Engineer: The target is a bacterial four helix bundle protein: MVTVLTSEILLKRLTKYAINCQMLTLILPRTEHNIIYGKQLIRSSSSPAANYIEAIEAPTGKEFAHRLKVSRKETRETNYWLEIIKETNLKELKVGSRCDELISEGTELMTSSLSYKVGFLSKEDDI

The starting minibinder is: DDEYEEDIKEALKFLVDMLLGMAASDDDDYDKEEIKKEVKKMFKELMERFGDDPEYFEEFLEELLGDDQ

The two are predicted to dock like this:
């Protein structure tokens, strides 16, 4: 049985990431392009948490690894949509700033090296 | 089998990065050393459920958690 603390920690992070991506879509100018980008962002950013849930309940190591591969790939796609949103909304400084924060978090979610030291929250929570 | 091992190692790397990032990121809710202990516990439970030997991956997990050097 997977421990409750570690499953809660990871699920909380992935859920917070998905919610923050959804909140970004609420501050986008209501253009046809942003509506499309927002839909894609919401779908891709909520998938990592769902795949994590499947991973911790996986009956085999093969399914476990598969679900985490999907979670990572969906996070990579989320960063792609965030980059598009940032580059197509340059007049909106709040959008760019939030995209940078979310891209940093998504990059940290995808990599295994020392990325957590330069990740999303090193600038916010050190104080 | 080698592909399976690599998949498990990649999955562990992904989990450890996310969990340690959470320890650095949220409102100081989590002690990093406590998270490392829970990750080791979670890993052993998962390996036993899968029918794998947890000792087989133990050295790799310890490197990910920064227990090597």
């Amino acid at each position: 049985m997977v421990t409750v603390l570690t499953s809660e920690i990871l699920l909380k992070r992935l859920t917070k990431y998905a919610i923050n991506c959804q909140m970004l879509t609420l501050i986008l100018p209501r253009t046809e392009h942003n509506i499309i980008y927002g839909k894609q962002l919401i779908r891709s950013s909520s998938s990592p948490a769902a795949n994590y849930i499947e991973a911790i309940e996986a009956p085999t190591g093969k399914e476990f690894a598969h679900r985490l591969k999907v979670s990572r790939k969906e996070t990579r796609e989320t960063n792609y949509w965030l980059e598009i949103i940032k580059e197509t909304n340059l007049k909106e400084l709040k959008v760019g700033s939030r995209c940078d924060e979310l891209i940093s978090e998504g990059t940290e979610l995808m990599t295994s090296s020392l990325s957590y030291k330069v990740g999303f929250l090193s600038k916010e929570d050190d104080i | 089998d080698d592909e399976y091992e690599e998949d498990i190692k990649e999955a562990l790397k992904f989990l450890v990065d996310m969990l340690l990032g959470m320890a650095a990121s949220d409102d100081d809710d989590y002690d990093k050393e406590e998270i490392k202990k829970e990750v080791k516990k979670m890993f052993k439970e998962l390996m036993e459920r899968f029918g794998d030997d947890p000792e087989y991956f133990e050295e790799f997990l310890e490197e990910l958690l920064g227990d090597d050097q």

Analyst: None of these binders has been made or tested, so all structures and binding effects are predictions.

Engineer: What happens if we swap the binder's aspartate 26 to glutamate, tyrosine 30 to asparagine, glutamate 45 to leucine and phenylalanine 50 to leucine?

Analyst: Computed binding drops sharply, and no reliable pose emerges. Smaller side chains may lose Tyr30's packing on target Leu5 and Ile9, and Phe50's on target Pro59 and Phe64.

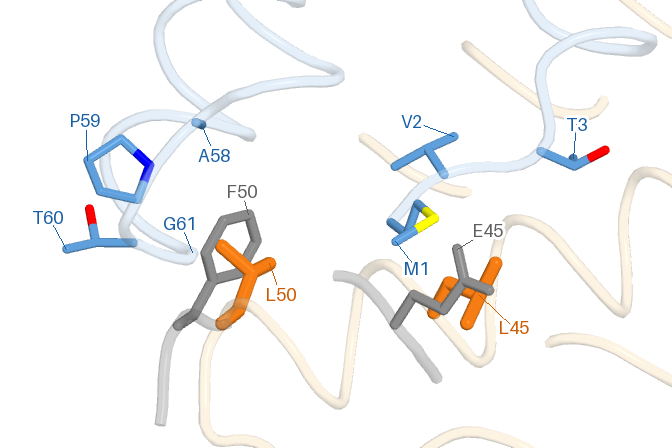
Glutamate 45 and phenylalanine 50 to leucine near target Val2 and Pro59, with old side chains gray, new orange and target residues blue. These views use one predicted model apiece and draw its polar contacts as dashes; the text goes by what most predictions agree on, which may be fewer bonds.

Engineer: And aspartate 7 to tryptophan, isoleucine 8 to methionine, phenylalanine 14 to aspartate and lysine 41 to histidine?

Analyst: That is predicted to weaken binding, with placement uncertain. It removes Asp7's salt bridge to target Lys69 and puts a charge where Phe14 covers target Leu68.

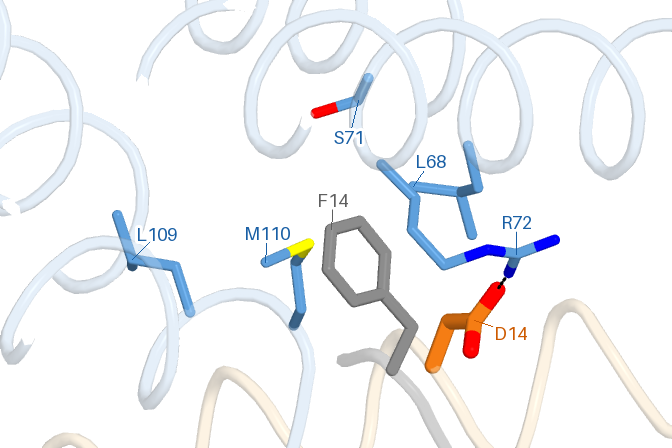
Phenylalanine 14 to aspartate, with target Leu68 and Arg72.

Engineer: What about serine 25 to asparagine, tyrosine 30 to arginine, and lysines 32 and 41 to glutamine?

Analyst: These are predicted to be tolerated, without gain, so the baseline stays. Arg30 packs on target Leu5 and Ile9 as tyrosine does, suggesting a long side chain can replace the ring.

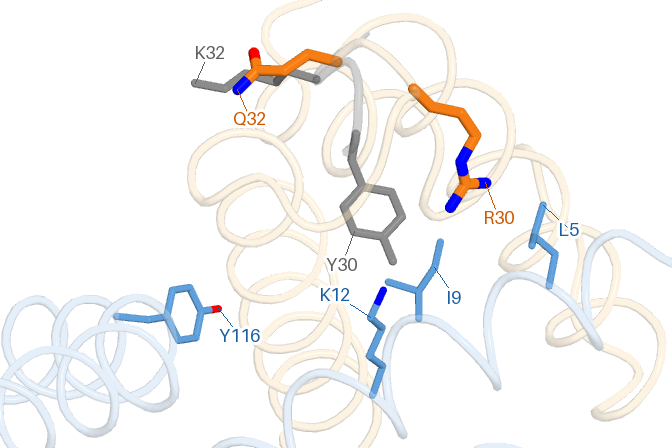
Tyrosine 30 to arginine and lysine 32 to glutamine, with target Leu5 and Ile9.

Engineer: Suppose we take aspartate 17 to glutamate, leucine 19 to serine, glutamate 38 to glutamine and phenylalanine 50 to valine.

Analyst: This variant is predicted to bind more weakly. Ser19 loses target Ile9 and Leu10, while Val50 misses target Gly61 and Phe64. Reduced hydrophobic burial is a plausible cause.

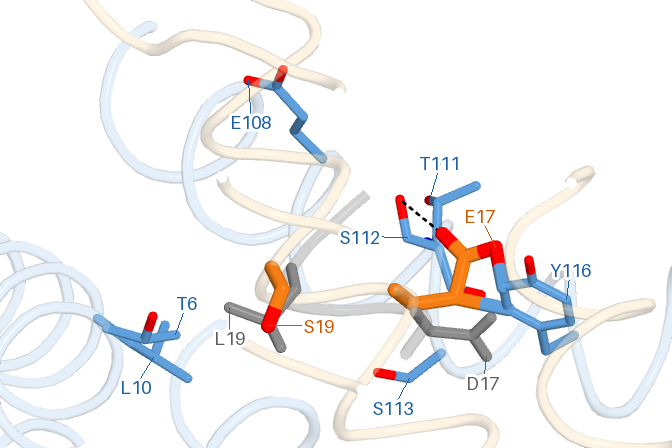
Aspartate 17 to glutamate and leucine 19 to serine, with target Ser112 and Leu10.

Engineer: How about isoleucine 8, aspartate 27 and methionine 42 all to histidine, plus glutamate 45 to aspartate?

Analyst: It is far less likely to bind, by the model, and has no dependable pose. The baseline's Met42 and Glu45 both contact target Val2, which the replacements may fit poorly.

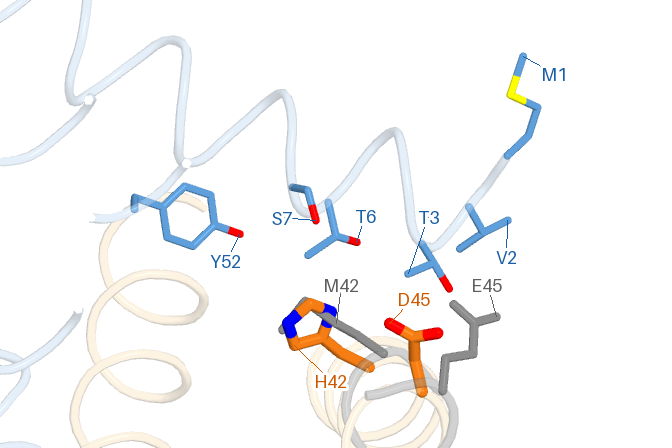
Methionine 42 to histidine and glutamate 45 to aspartate, with target Val2 and Thr6.

Engineer: Leucine 15 to lysine, tyrosine 30 to phenylalanine, methionine 42 to glutamate and glutamate 45 to tryptophan?

Analyst: Those are predicted to be very damaging, leaving the pose unresolved. Leu15 nestles among target Leu10, Tyr52, Phe64 and Leu68, where burying lysine's charge would probably be costly.

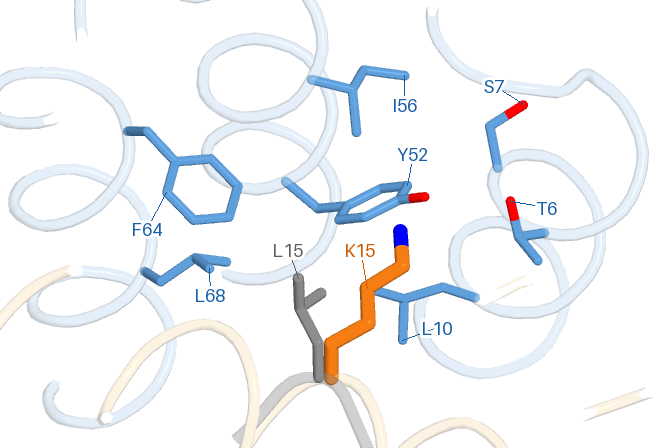
Leucine 15 to lysine on the baseline pose, with target Leu10, Tyr52 and Phe64.

Engineer: What of isoleucine 8 to valine, aspartate 17 to tyrosine, leucine 46 to methionine and arginine 49 to isoleucine?

Analyst: Computed binding goes down steeply, with no trustworthy placement. Asp17 and Arg49 hydrogen-bond to the target backbone at Ser112 and Ile56 respectively. Tyrosine may be too bulky, and isoleucine's side chain cannot hydrogen-bond.

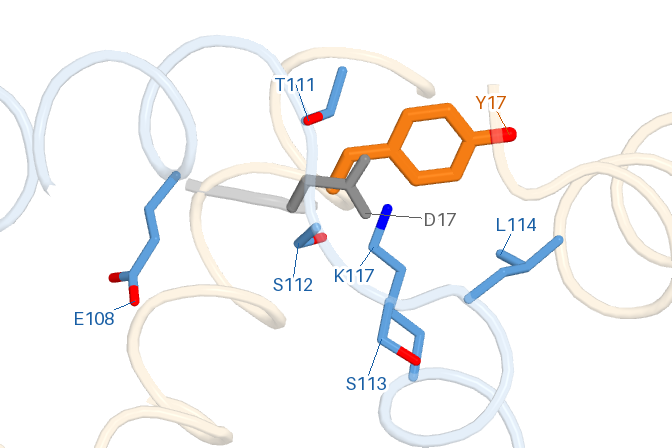
Aspartate 17 to tyrosine, with target Thr111 and Ser112.

Engineer: And phenylalanine 14 and leucine 20 to aspartate, glutamate 45 to lysine and arginine 49 to tryptophan?

Analyst: They are predicted to weaken binding greatly, and docking is uncertain. Phe14's ring and Arg49's flexible hydrogen-bond donor both go again, though neither can be blamed alone.

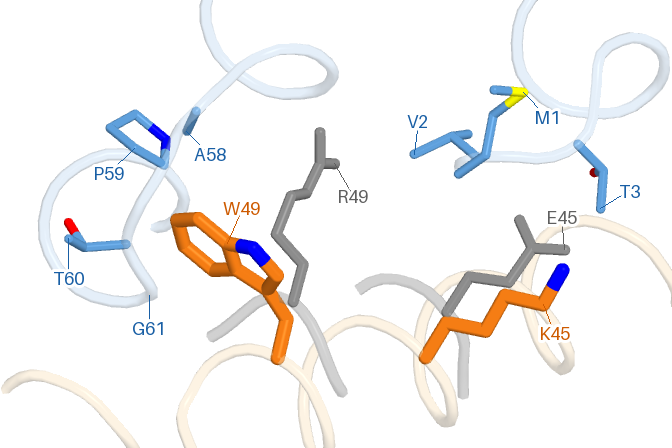
Glutamate 45 to lysine and arginine 49 to tryptophan on the baseline pose, with target Val2 and Ala58.

Engineer: What about methionine 18 to glutamine with methionine 42 to glutamate?

Analyst: The pair is predicted to strengthen binding and becomes the baseline. The pose shifts. Gln18 keeps methionine's packing on target Leu10 and Leu109, while hydrogen-bonding to target Arg13 and the Glu108 backbone. Glu42 leaves target Val2 but adds hydrogen bonds to target Thr6. Both sites seem to suit side chains that pack and offer a polar tip.

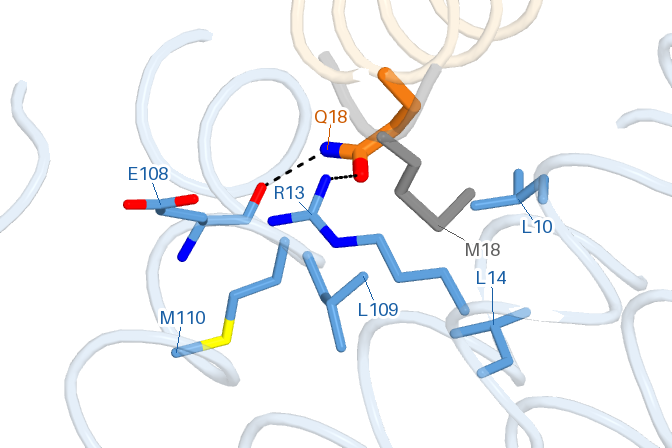
Methionine 18 to glutamine, with target Arg13, Glu108 and Leu109.

Engineer: From there, tyrosine 4 to leucine and isoleucine 8 to valine?

Analyst: Computed binding goes down. Leu4 keeps target Lys62 but loses Gly61, which Val8 still touches. Smaller residues may cover this patch less well, though contacts gained elsewhere cloud that explanation.

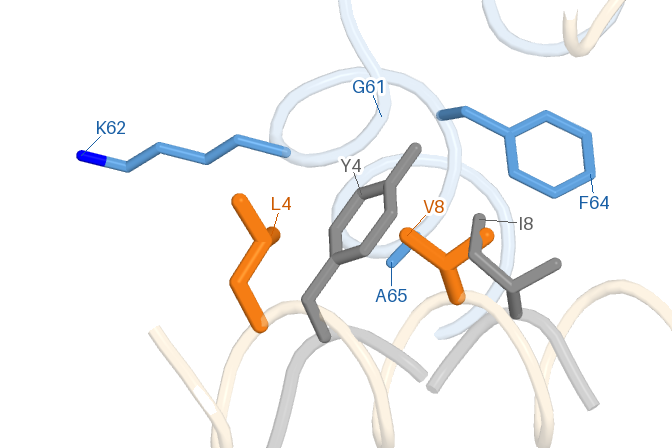
Tyrosine 4 to leucine and isoleucine 8 to valine, with target Gly61 and Lys62.

Engineer: Glutamates 10 and 38 to arginine, alanine 11 to leucine and phenylalanine 14 to tyrosine?

Analyst: This variant is much less likely to bind, by the model, and lacks a convincing pose. Glu10's salt bridge with target Arg72 could turn into repulsion, and leucine may crowd target Phe64 where Ala11 fits.

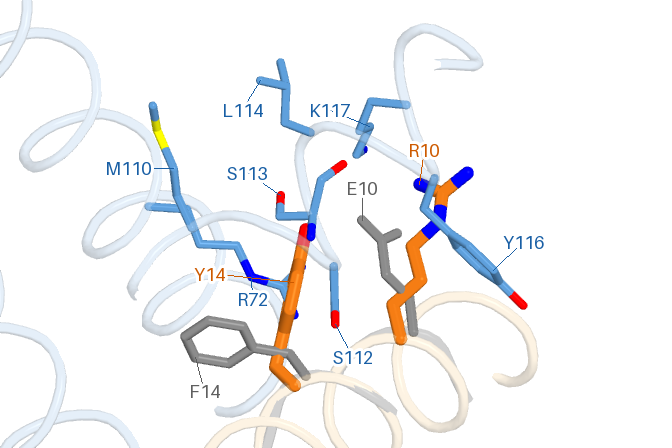
Glutamate 10 to arginine and phenylalanine 14 to tyrosine on the baseline pose, with target Arg72 and Met110.

Engineer: How does phenylalanine 14 to tyrosine fare with glutamine 18 to glutamate, glutamate 34 to valine and lysine 37 to phenylalanine?

Analyst: It is predicted to bind more weakly. Tyr14 adds a hydrogen bond to the target's Leu109 backbone. Glu18 salt-bridges target Arg13 but loses the bond to the target's Glu108 backbone, lacking glutamine's donor. These mixed changes don't clearly explain the decline.

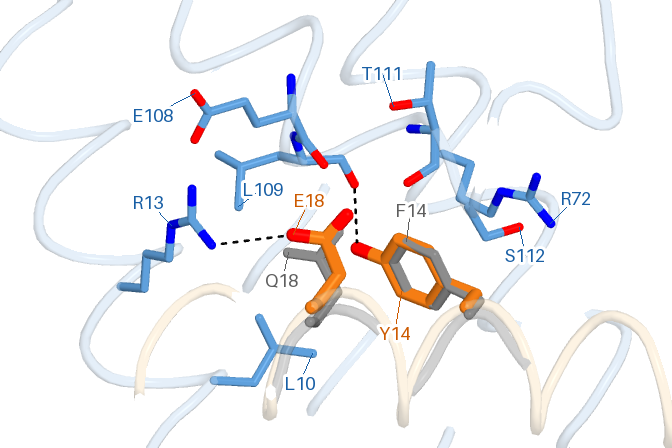
Phenylalanine 14 to tyrosine and glutamine 18 to glutamate, with target Arg13 and Leu109.

Engineer: And aspartates 2 and 17 to glutamate, glycine 21 to arginine and methionine 22 to alanine?

Analyst: These swaps are predicted to be advantageous and join the baseline. Glu17 extends hydrogen bonding from target Ser112 to Ser113. Arg21 bonds to the target backbone at Glu108 and Thr111, where glycine makes no lasting contact. Ala22 still packs on target Ile9 and Arg13. The added bonds probably help, although Glu17 also appears in an earlier, less favored variant.

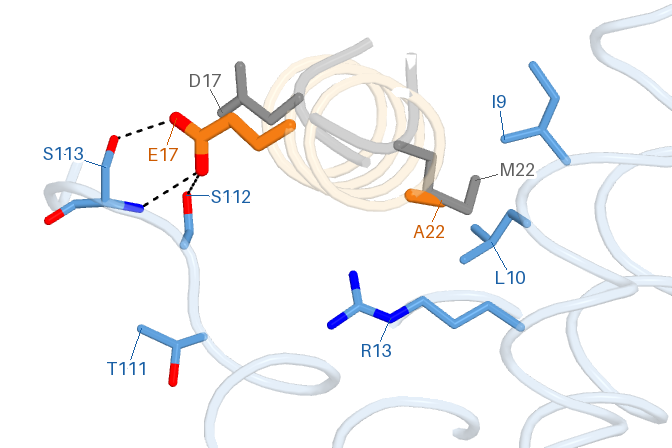
Aspartate 17 to glutamate and methionine 22 to alanine, with target Ser113 and Ile9.

Engineer: What about aspartate 7 to glutamate and arginine 49 to tryptophan?

Analyst: Computed binding falls a long way, with no credible pose. Arg49 bonds to the target backbone at Ile56 and Ala58, which a rigid ring probably cannot reproduce. Changing Asp7, which pairs with target Lys69, may contribute.

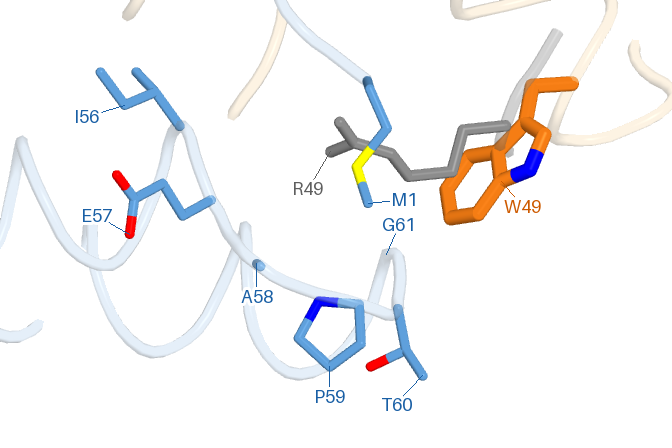
Arginine 49 to tryptophan, with target Ile56 and Ala58.

Engineer: Isoleucine 8 to leucine, glutamine replacing lysine 13, and serine 25 and arginine 49 to lysine?

Analyst: That is predicted to bind more tightly, making it the baseline. Leu8 trades target Gly61 for Phe64, a larger hydrophobic partner. Gln13 rests on target Leu114, whereas lysine only grazes nearby serines. Lys25 gains a salt bridge with target Glu105, despite the target's like-charged Arg13 nearby, and Lys49 preserves arginine's backbone bonds. No swap can take sole credit.

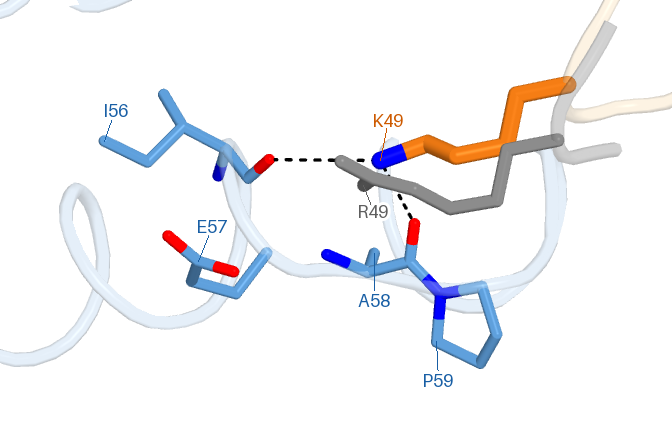
Arginine 49 to lysine, with target Ile56 and Ala58.

Engineer: And aspartate 7 and glutamine 13 to glutamate, aspartate 26 to valine and valine 39 to alanine?

Analyst: Together they are predicted to be severely damaging. Glu7 keeps the bridge to target Lys69, but Glu13 leaves target Leu114, and Val26 exchanges a salt bridge with target Lys12 for packing on Ile9. The binder's Lys49 also loses its bond to target Ile56. These losses may add up.

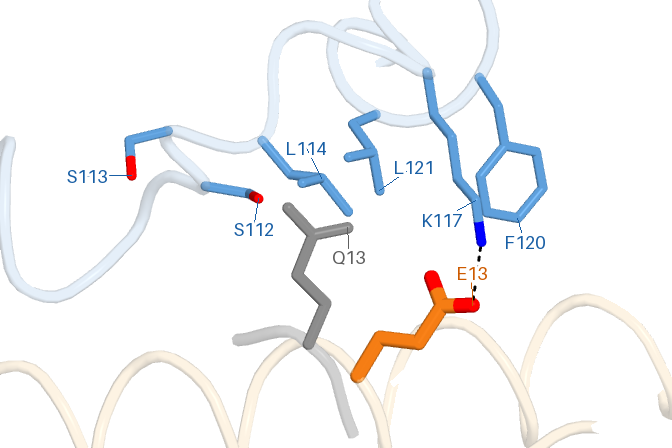
Glutamine 13 to glutamate, with target Leu114.

Engineer: Which design comes out best?

Analyst: The baseline carrying Leu8, Gln13, Lys25 and Lys49 on top of Glu2, Glu17, Gln18, Arg21, Ala22 and Glu42. It is predicted to bind far more tightly than the start, with a confidently modelled interface: DEEYEEDLKEALQFLVEQLLRAAAKDDDDYDKEEIKKEVKKEFKELMEKFGDDPEYFEEFLEELLGDDQ

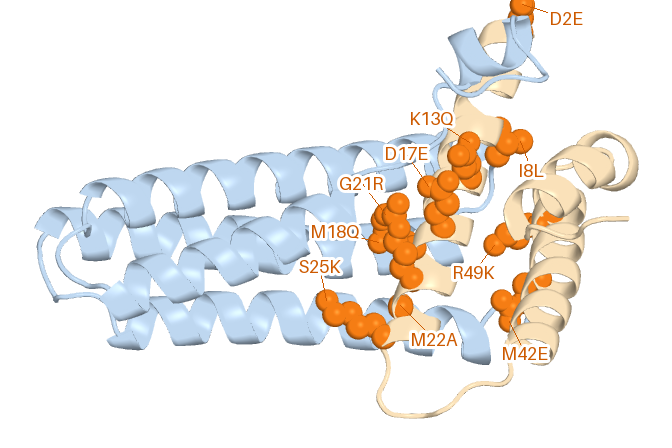
The final complex, with target pale blue, binder pale orange and changed side chains as orange spheres.

Engineer: So what does this target want from a binder?

Analyst: The predictions favor a hydrophobic center: binder Leu8, Leu15, Phe50 and a small Ala11 around target Phe64, with Phe14 on target Leu109 and Met110, and Leu19 on target Leu10. Around it they favor long polar side chains: binder Glu17, Gln18 and Arg21 bonding along target Glu108 to Ser113, Glu42 at target Thr6, and lysine or arginine 49 at the target's Ile56 and Ala58 backbone. Binder Asp7, Glu10, Lys25 and Asp26 complement target Lys69, Arg72, Glu105 and Lys12, respectively.

Since the swaps come in groups, individual effects remain inferences, but the predictions argue against charges at binder positions 14 and 15, shrinking 19 or 50, bulky hydrophobic residues at 49, and breaking those salt bridges.